The target was peptide methionine sulfoxide reductase from Alphaproteobacteria.

Target sequence: MSVKSPTAFEEALAQLNDGHQEGDFNGRRWGATVHRSKDGRRVWLLAEQLGGREIVSFNLYRTNDSGSVLMPCEMSSEKVVEFVLHFRPDA

Starting nanobody, numbered sequentially along the chain: AVQLQASGGGFVQPGGSLRLSCAASGFTFSDYFMGWFRQAPGKEREFVSAIEISEGTAYYADSVKGRFTISRDNSKNTVYLQMNSLRAEDTATYYCAALDLSGPGGPPPRLYWGQGTQVTVSS

In silico complex, binder last:
């Protein structure tokens, strides 16, 4: 089940660079890999909690009407949004 | 059902090389991220490398840049991790993972894990 992403989510996601980054989320260390397709239509994120088993992952697809479709990977959209809004990559 | 079969682990001296393989079956090998994580006993699991299959874009953890190369052979639905200049700290169980990147109108995205293959670097 896909969920359309909110504007705040899109803005926070735009601050994350492509590539693998480590950082902090909710007091725990996480790694996150972000990839944006060359055509600009797709964004993928896969993040893993270091020292734990938690995963965050989703696909985001840009639609022709300037909207987006958020497709969480076997998890709630709330979990994905919380991660993107609050993950703090290292400088 | 999607299956990931990792192989190529072994024992090697520092400075040596190994090549890991991860063969995928049960899906169309075009819209996937595939990659490698590793975990040593008593340590955190860490990202090693990943490749986006359709565009060929590769990503690496800082600790392995310049020593490890990820590549793909789409005709065999397989990714490889060439590990050169191995060090003791590379000793770990290496796990292959795949993220299904299918879009709207397809099945929901899923993350798949293979069985680990052991890499031991010791003199």
């Amino acid at each position: 089940m896909s969920v359309k992403s909110p504007t705040a989510f899109e803005e926070a996601l735009a601050q994350l660079n492509d590539g693998h980054q480590e950082g902090d989320f909710n007091g725990r260390r996480w790694g996150a890999t972000v990839h944006r397709s060359k055509d600009g239509r797709r964004v993928w994120l896969l993040a893993e909690q270091l020292g734990g088993r938690e995963i965050v992952s989703f696909n985001l697809y840009r639609t022709n009407d300037s909207g987006s479709v958020l497709m969480p990977c076997e998890m709630s959209s709330e979990k994905v949004v919380e991660f993107v809004l609050h993950f703090r990559p290292d400088a | 059902a999607v299956q990931l079969q990792a192989s190529g682990g072994g024992f090697v001296q520092p400075g040596g090389s190994l090549r890991l393989s991860c063969a995928a079956s049960g899906f169309t090998f075009s819209d996937y991220f595939m990659g490698w994580f590793r975990q040593a006993p008593g340590k955190e699991r860490e990202f090693v490398s990943a490749i986006e299959i359709s565009e060929g874009t590769a990503y690496y953890a800082d600790s392995v840049k310049g020593r490890f190369t990820i590549s793909r052979d789409n005709s065999k639905n397989t990714v490889y991790l060439q590990m050169n200049s191995l060090r003791a700290e590379d000793t770990a169980t290496y796990y292959c993972a795949a993220l299904d990147l299918s879009g709207p109108g397809g099945p929901p995205p899923r993350l798949y894990w293979g069985q680990g293959t052991q890499v031991t670097v010791s003199s």

Every structure and every effect on binding described here was computed by a predictive model, and none was measured.

## Variant 1: Y59W/D100K

Y59W/D100K came out far behind the starting design in the prediction. In that parent, Y59 of CDR2 lay against target G19, T33 and H35 and hydrogen-bonded to the histidine, while the backbone of D100 in CDR3 bonded to target N59. The variant could not be placed reliably, so the contacts did not show whether the larger ring or the charge reversal was responsible.

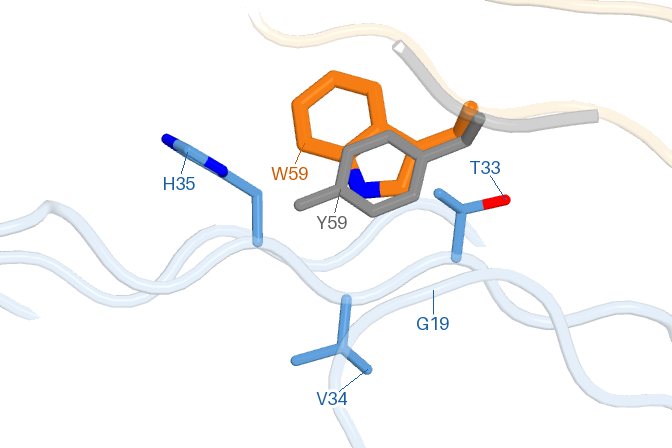
Y59W beside target G19, T33, V34 and H35, with the old side chain gray, the new one orange and target residues blue. In every panel, a dashed line is a polar contact in that particular model; a bond that most other predictions lack is treated as absent in the text.

## Variant 2: L99V/G103I

The CDR3 pair L99V/G103I ranked about level with the parent and was not kept. Binder L99 had touched target C73, whereas the shorter valine met target W44. I103 only grazed target R42 and M71, and the backbone hydrogen bonds from binder residues 101 to 103 to target Y61 disappeared, at surprisingly little net cost.

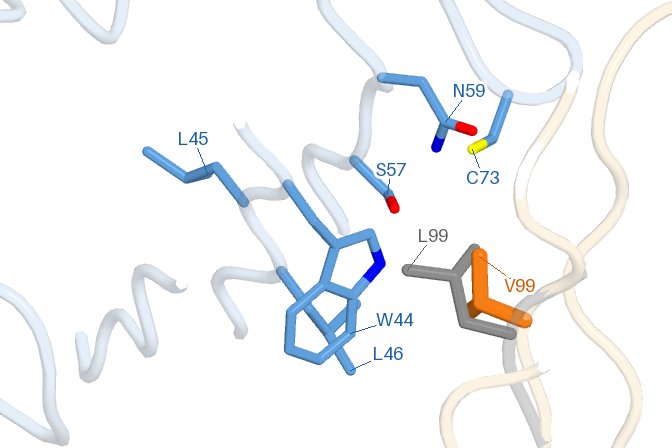
L99V among target W44, L45, L46, S57, N59 and C73.

## Variant 3: E55L/G103E

With E55L/G103E, the modelled interface deteriorated sharply. E55 in CDR2 had rested against target S37 and K38, hydrogen-bonding to H35 and the K38 backbone. A leucine side chain cannot make such bonds, and glutamate at binder 103 added bulk and charge where glycine had bonded to target Y61. Either could have mattered, but the model found no dependable binding arrangement to inspect.

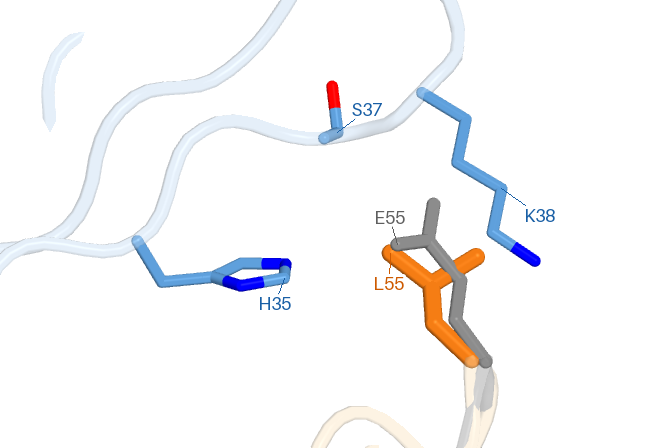
E55L near target H35, S37 and K38, with the variant laid onto the parent's pose.

## Variant 4: Y59W/P104I

Y59W/P104I was much less likely to bind, by the model, so the starting design remained the parent. P104 in CDR3 had sat on a hydrophobic patch formed by target Y61, V69 and M71; isoleucine preserved the greasy character but removed proline's backbone constraint. The placement was again uncertain. Suspicion fell on Y59W, shared with the first variant, although it was not tested alone.

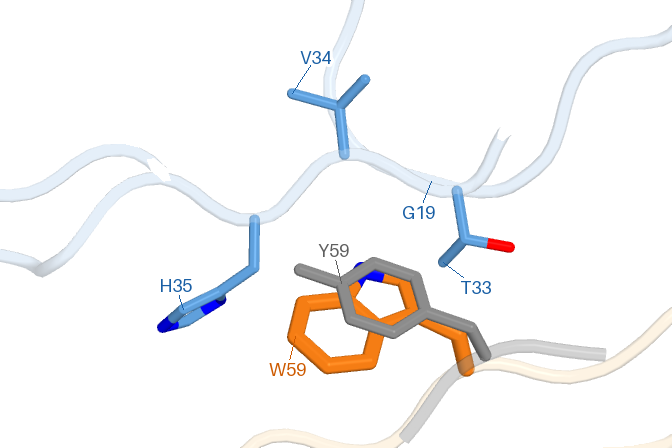
Y59W shown with target G19, T33, V34 and H35.

## Variant 5: L99K/R110K

L99K/R110K improved the modelled interface and became the parent. K99 kept the leucine's contact with target C73, added W44, and hydrogen-bonded to target S57, N59 and the backbone of L45 and F58. Lysine plausibly suited this site because its long hydrocarbon stem could pass nonpolar residues and deliver an amino group to polar acceptors. Binder K110 still lay against target E74 but lacked the arginine's salt bridge.

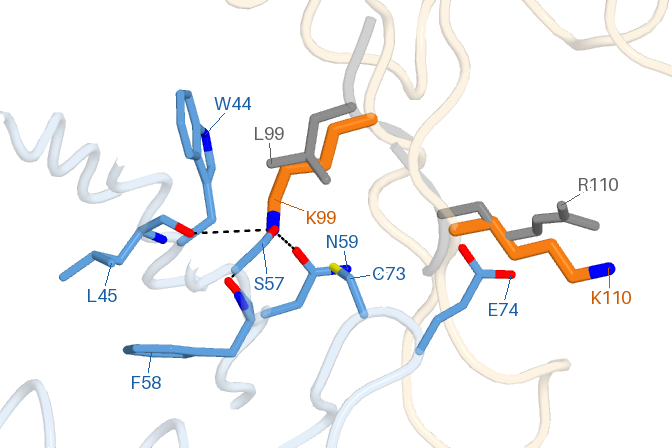
L99K and R110K with target W44, L45, S57, F58, N59, C73 and E74.

## Variant 6: E52D/K110Y

E52D/K110Y ranked lower than the new parent. In CDR2, D52 kept the glutamate's contact with target H35 and added a hydrogen bond to it, while binder E55 gained a salt bridge to target R42. Y110 stayed against target E74. Since the new contacts looked favorable, removing the positive charge beside E74 seemed the likelier cost, though this pair could not establish that.

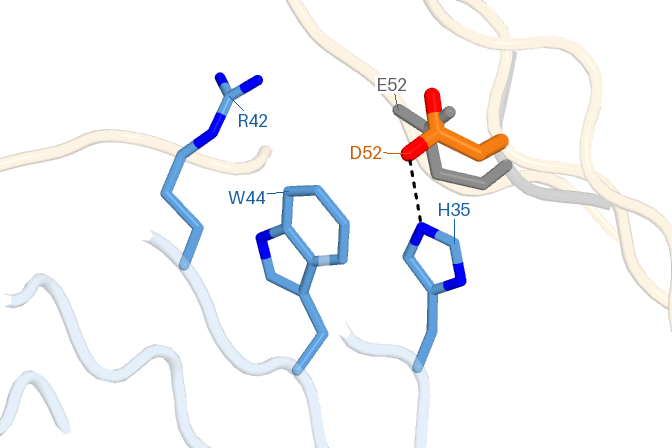
E52D beside target H35, R42 and W44.

## Variant 7: K99T

On its own, K99T was predicted to diminish binding. Threonine made only glancing contact with target W44, S57 and C73, and the lysine's hydrogen bonds were gone. Binder L111 also came away from target L46 and S57. Polarity alone was apparently insufficient at position 99; the side chain seemed to need lysine's reach.

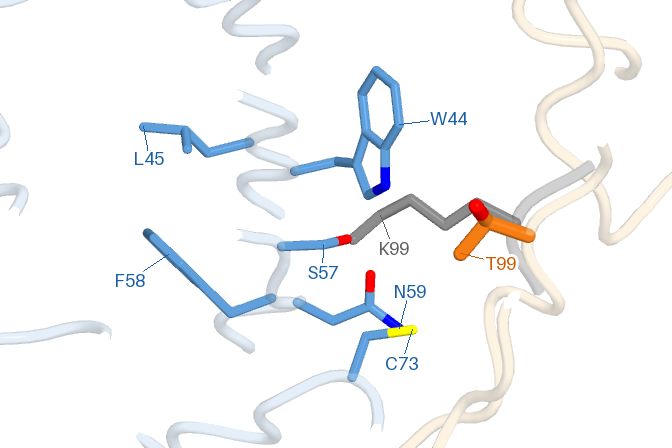
K99T among target W44, L45, S57, F58, N59 and C73.

## Variant 8: Y59L/P109I

The prediction put Y59L/P109I far behind the parent. I109 in CDR3 covered the same target residues as proline: N59, M71 and C73. Binder L59, however, touched target T33 and W44 and gave up G19 and H35. Binder E55 also lost its hydrogen bond to H35, and S102 its bond to target N59. The disruption around the histidine pointed to Y59L, without clearing P109I.

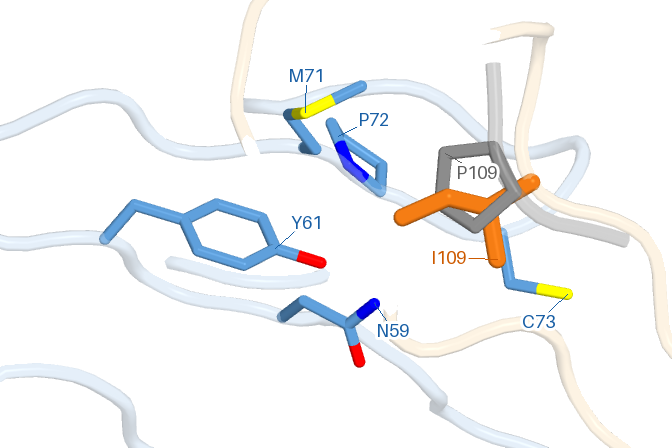
P109I against target N59, Y61, M71, P72 and C73.

## Variant 9: S102A/K110R

S102A/K110R left predicted binding essentially unchanged, and the parent stayed. Binder residue 102 bonded to target N59 through its backbone, which alanine could do equally well. The restored R110 touched target E74, this time without a salt bridge. Arginine and lysine thus looked interchangeable here, suggesting that L99K had supplied the gain in variant 5.

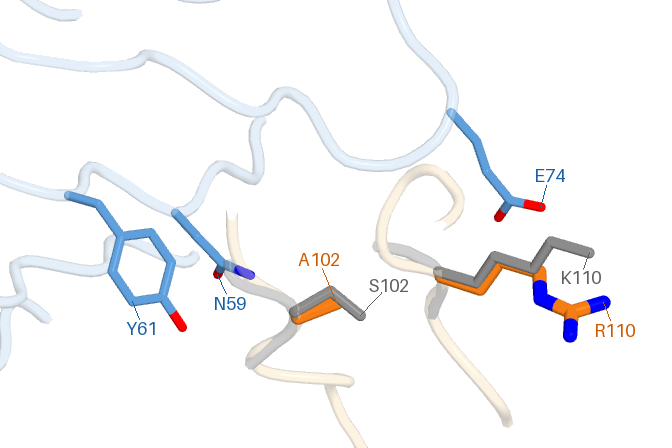
S102A and K110R with target N59, Y61 and E74.

## Variant 10: E52D/K110A

The modelled interface deteriorated with E52D/K110A. Binder D52 again hydrogen-bonded to target H35, but A110 scarcely reached target E74. Other contacts shifted in both directions: binder E55 lost its bond to H35, while S102 regained a backbone bond to target Y61. As in variant 6, the aspartate had arrived together with an uncharged residue at 110, leaving their effects entangled.

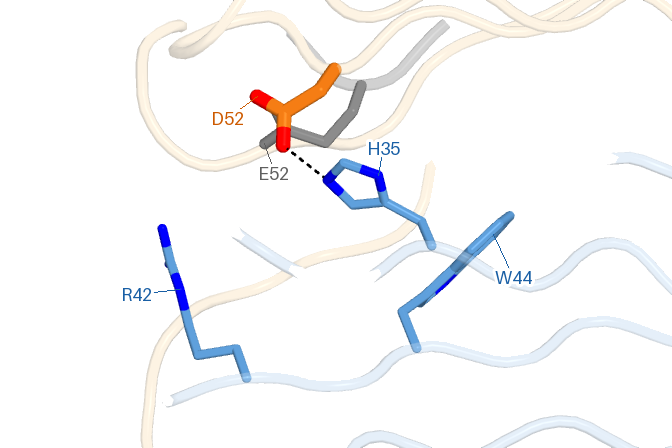
E52D with target H35, R42 and W44 nearby.

## Variant 11: E52D

E52D alone came out ahead in the prediction and was carried forward. Where glutamate had simply leaned on target H35, aspartate also hydrogen-bonded to both H35 and W44, probably because the shorter side chain positioned the carboxylate better between their rings. This implicated K110Y and K110A in the earlier losses, consistent with a preference for positive charge near target E74.

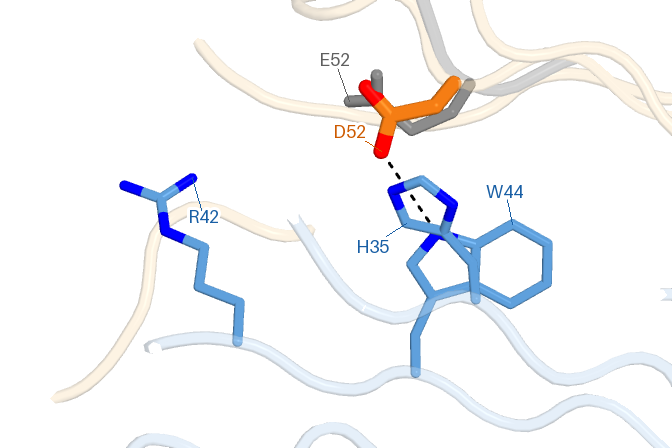
The E52D change next to target H35, R42 and W44.

## Variant 12: E55R/Y59L

E55R/Y59L ranked far lower than the updated parent. Binder R55 lost the glutamate's contacts with target H35, S37 and K38 and brought a positive charge close to target R42. Binder L59 merely brushed the surface that tyrosine had covered, and D52 lost its bond to target W44. A new salt bridge from framework R45 to target E48 evidently could not offset the disruption across CDR2.

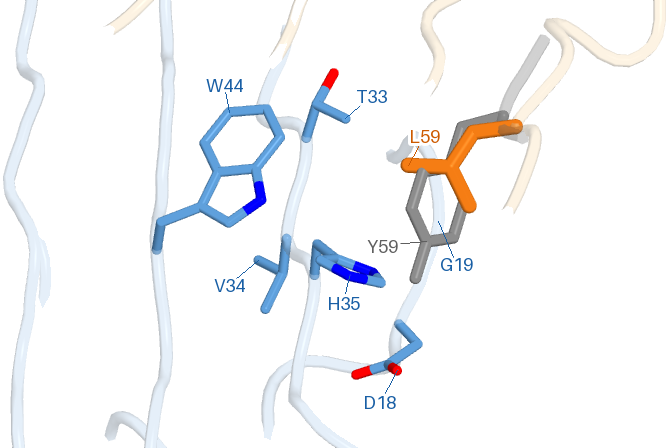
Y59L over target D18, G19, T33, V34, H35 and W44.

## Variant 13: D31E

The CDR1 change D31E made the nanobody less likely to bind, by the model. Both acids formed a salt bridge with target R42, and the only contact lost was between binder Y59 and target D18. The contacts offered no convincing explanation for the drop.

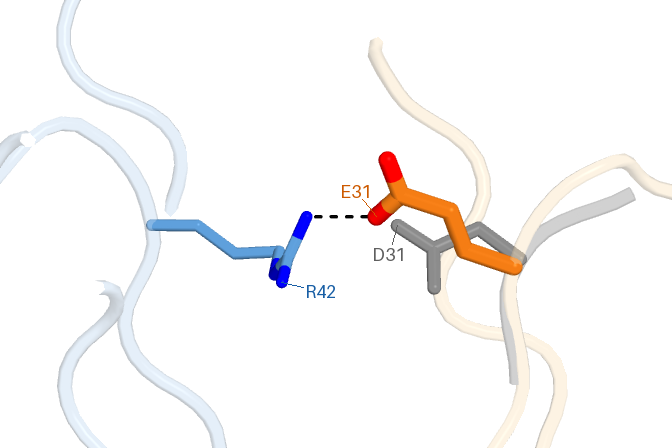
D31E facing target R42.

## Variant 14: F33I/G103S

F33I/G103S was predicted to boost binding and became the parent. In CDR1, F33 had by now come to rest on target W44 and L46; the smaller isoleucine kept only W44. Binder S103, like the glycine in its parent, just skimmed target Y61 and M71. Binder L111 left target L46 and gained a backbone hydrogen bond to E74. A subtle resettling of CDR3 may have helped, but neither change could be credited separately.

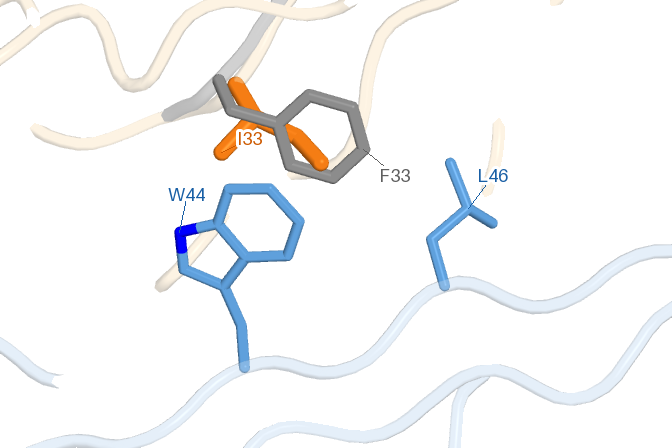
F33I beside target W44 and L46.

## Variant 15: S102A/P108K

The model ranked S102A/P108K about even with the parent, and it was not adopted. Binder A102 preserved the serine's backbone bond to target Y61, again suggesting that the hydroxyl was dispensable. P108 in CDR3 had been only marginally in touch with target P72, and lysine found no stable partner. Binder L111 lost its bond to target E74 without an evident penalty.

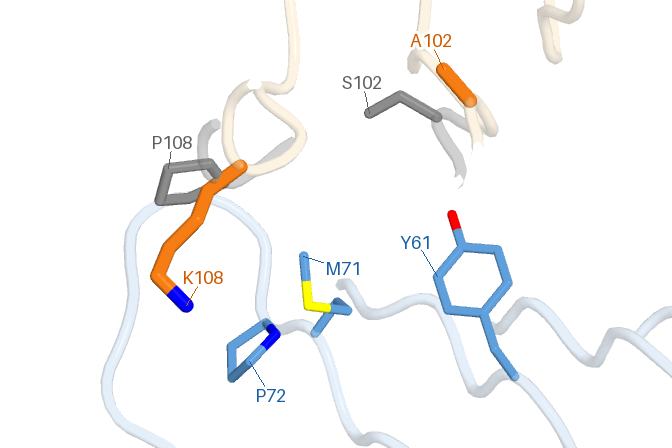
S102A and P108K near target Y61, M71 and P72.

## Variant 16: L101F/L111I

Predicted binding held steady with L101F/L111I, so the parent was retained. Binder F101 spread beyond the leucine's contacts with target R42 and W44 to H35, S37 and V43, and its backbone bond moved from Y61 to R42. Binder I111 exchanged the bond to target E74 for contact with L46. However, binder D31 lost its salt bridge to target R42, and D52 its bond to W44, which may have cancelled any benefit from the broader packing.

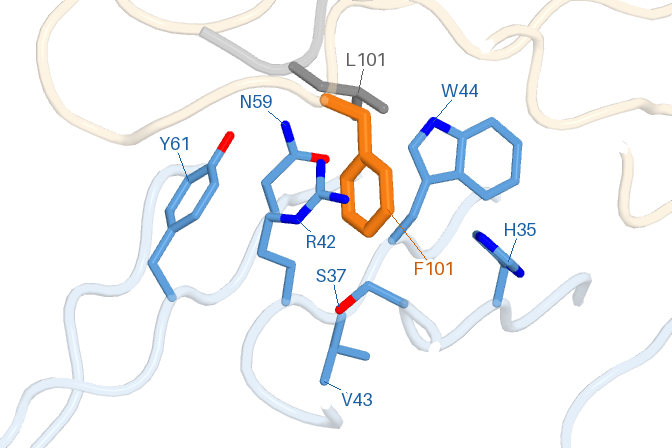
L101F among target H35, S37, R42, V43, W44, N59 and Y61.

## Variant 17: Y59F/P109Q

Y59F/P109Q fell behind in the prediction. Phenylalanine retained the tyrosine's packing against target G19, T33, H35 and W44 but had no hydroxyl to bond to H35. Binder Q109 kept target M71 and C73, lost P72, and hydrogen-bonded to N59 and, backbone to backbone, E74. Binder D52 even gained a salt bridge to target R42. The missing hydroxyl, the loss of proline's rigidity, or both apparently outweighed these additions.

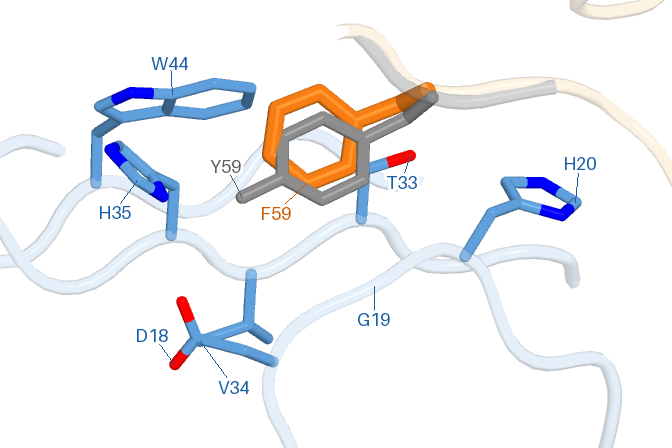
Y59F with target G19, T33, H35, W44 and their neighbors.

## Variant 18: P108K

P108K by itself made no appreciable difference to the ranking and was left out. The proline's faint contact with target P72 vanished, and lysine made no lasting replacement. Binder L111 traded its bond to target E74 for contact with L46. As variant 15 had suggested, position 108 appeared peripheral.

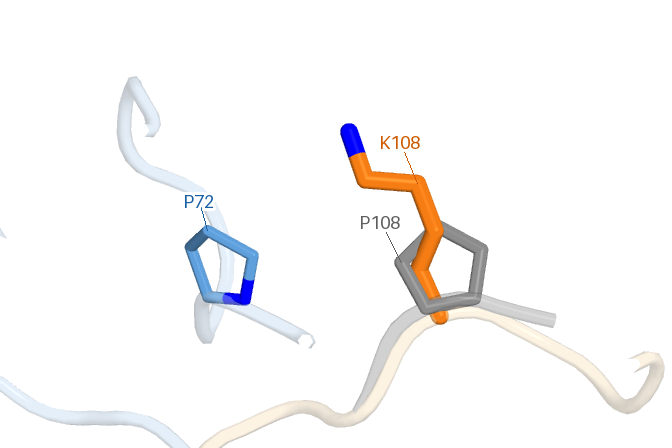
P108K near target P72.

## The final design

The best design was variant 14, which carried F33I/E52D/L99K/G103S/R110K relative to the start. It ranked far higher than the starting nanobody, and its interface was predicted with confidence.

Final sequence: AVQLQASGGGFVQPGGSLRLSCAASGFTFSDYIMGWFRQAPGKEREFVSAIDISEGTAYYADSVKGRFTISRDNSKNTVYLQMNSLRAEDTATYYCAAKDLSSPGGPPPKLYWGQGTQVTVSS

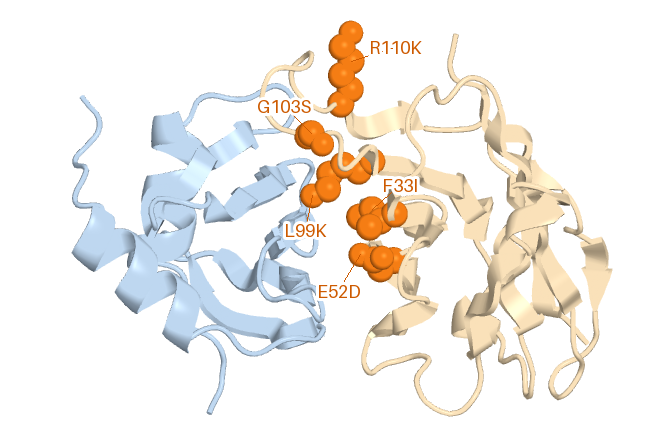
The whole final complex, with the target pale blue, the binder pale orange and side chains that differ from the start as orange spheres.

## What the predictions favored

The clearest preferences were for polar side chains of a particular length. At binder position 99, the predictions favored lysine, which reached target S57, N59 and the neighboring strand backbone. Aspartate was preferred to glutamate both at binder 52, between target H35 and W44, and at binder 31, opposite target R42. Binder E55 and Y59 completed the hydrogen bonding around target H35. Every variant that replaced either ranked lower, although each carried a second change.

Around that core, the predictions favored lysine or arginine at binder 110 beside target E74, and I33 together with S103. Binder L101 covered target W44, while P104 and P109 lay on the hydrophobic surface around target M71. Binder positions 102 and 108 tolerated the substitutions tried.

By the model, the things to avoid were replacing the binder's tyrosine at 59, putting a hydrophobic or positive residue at 55, shortening the lysine at 99, lengthening the acids at 31 and 52, and removing the charge at 110. Extra contacts brought no predicted gain when they came at the expense of the hydrogen bonds around target H35 and W44.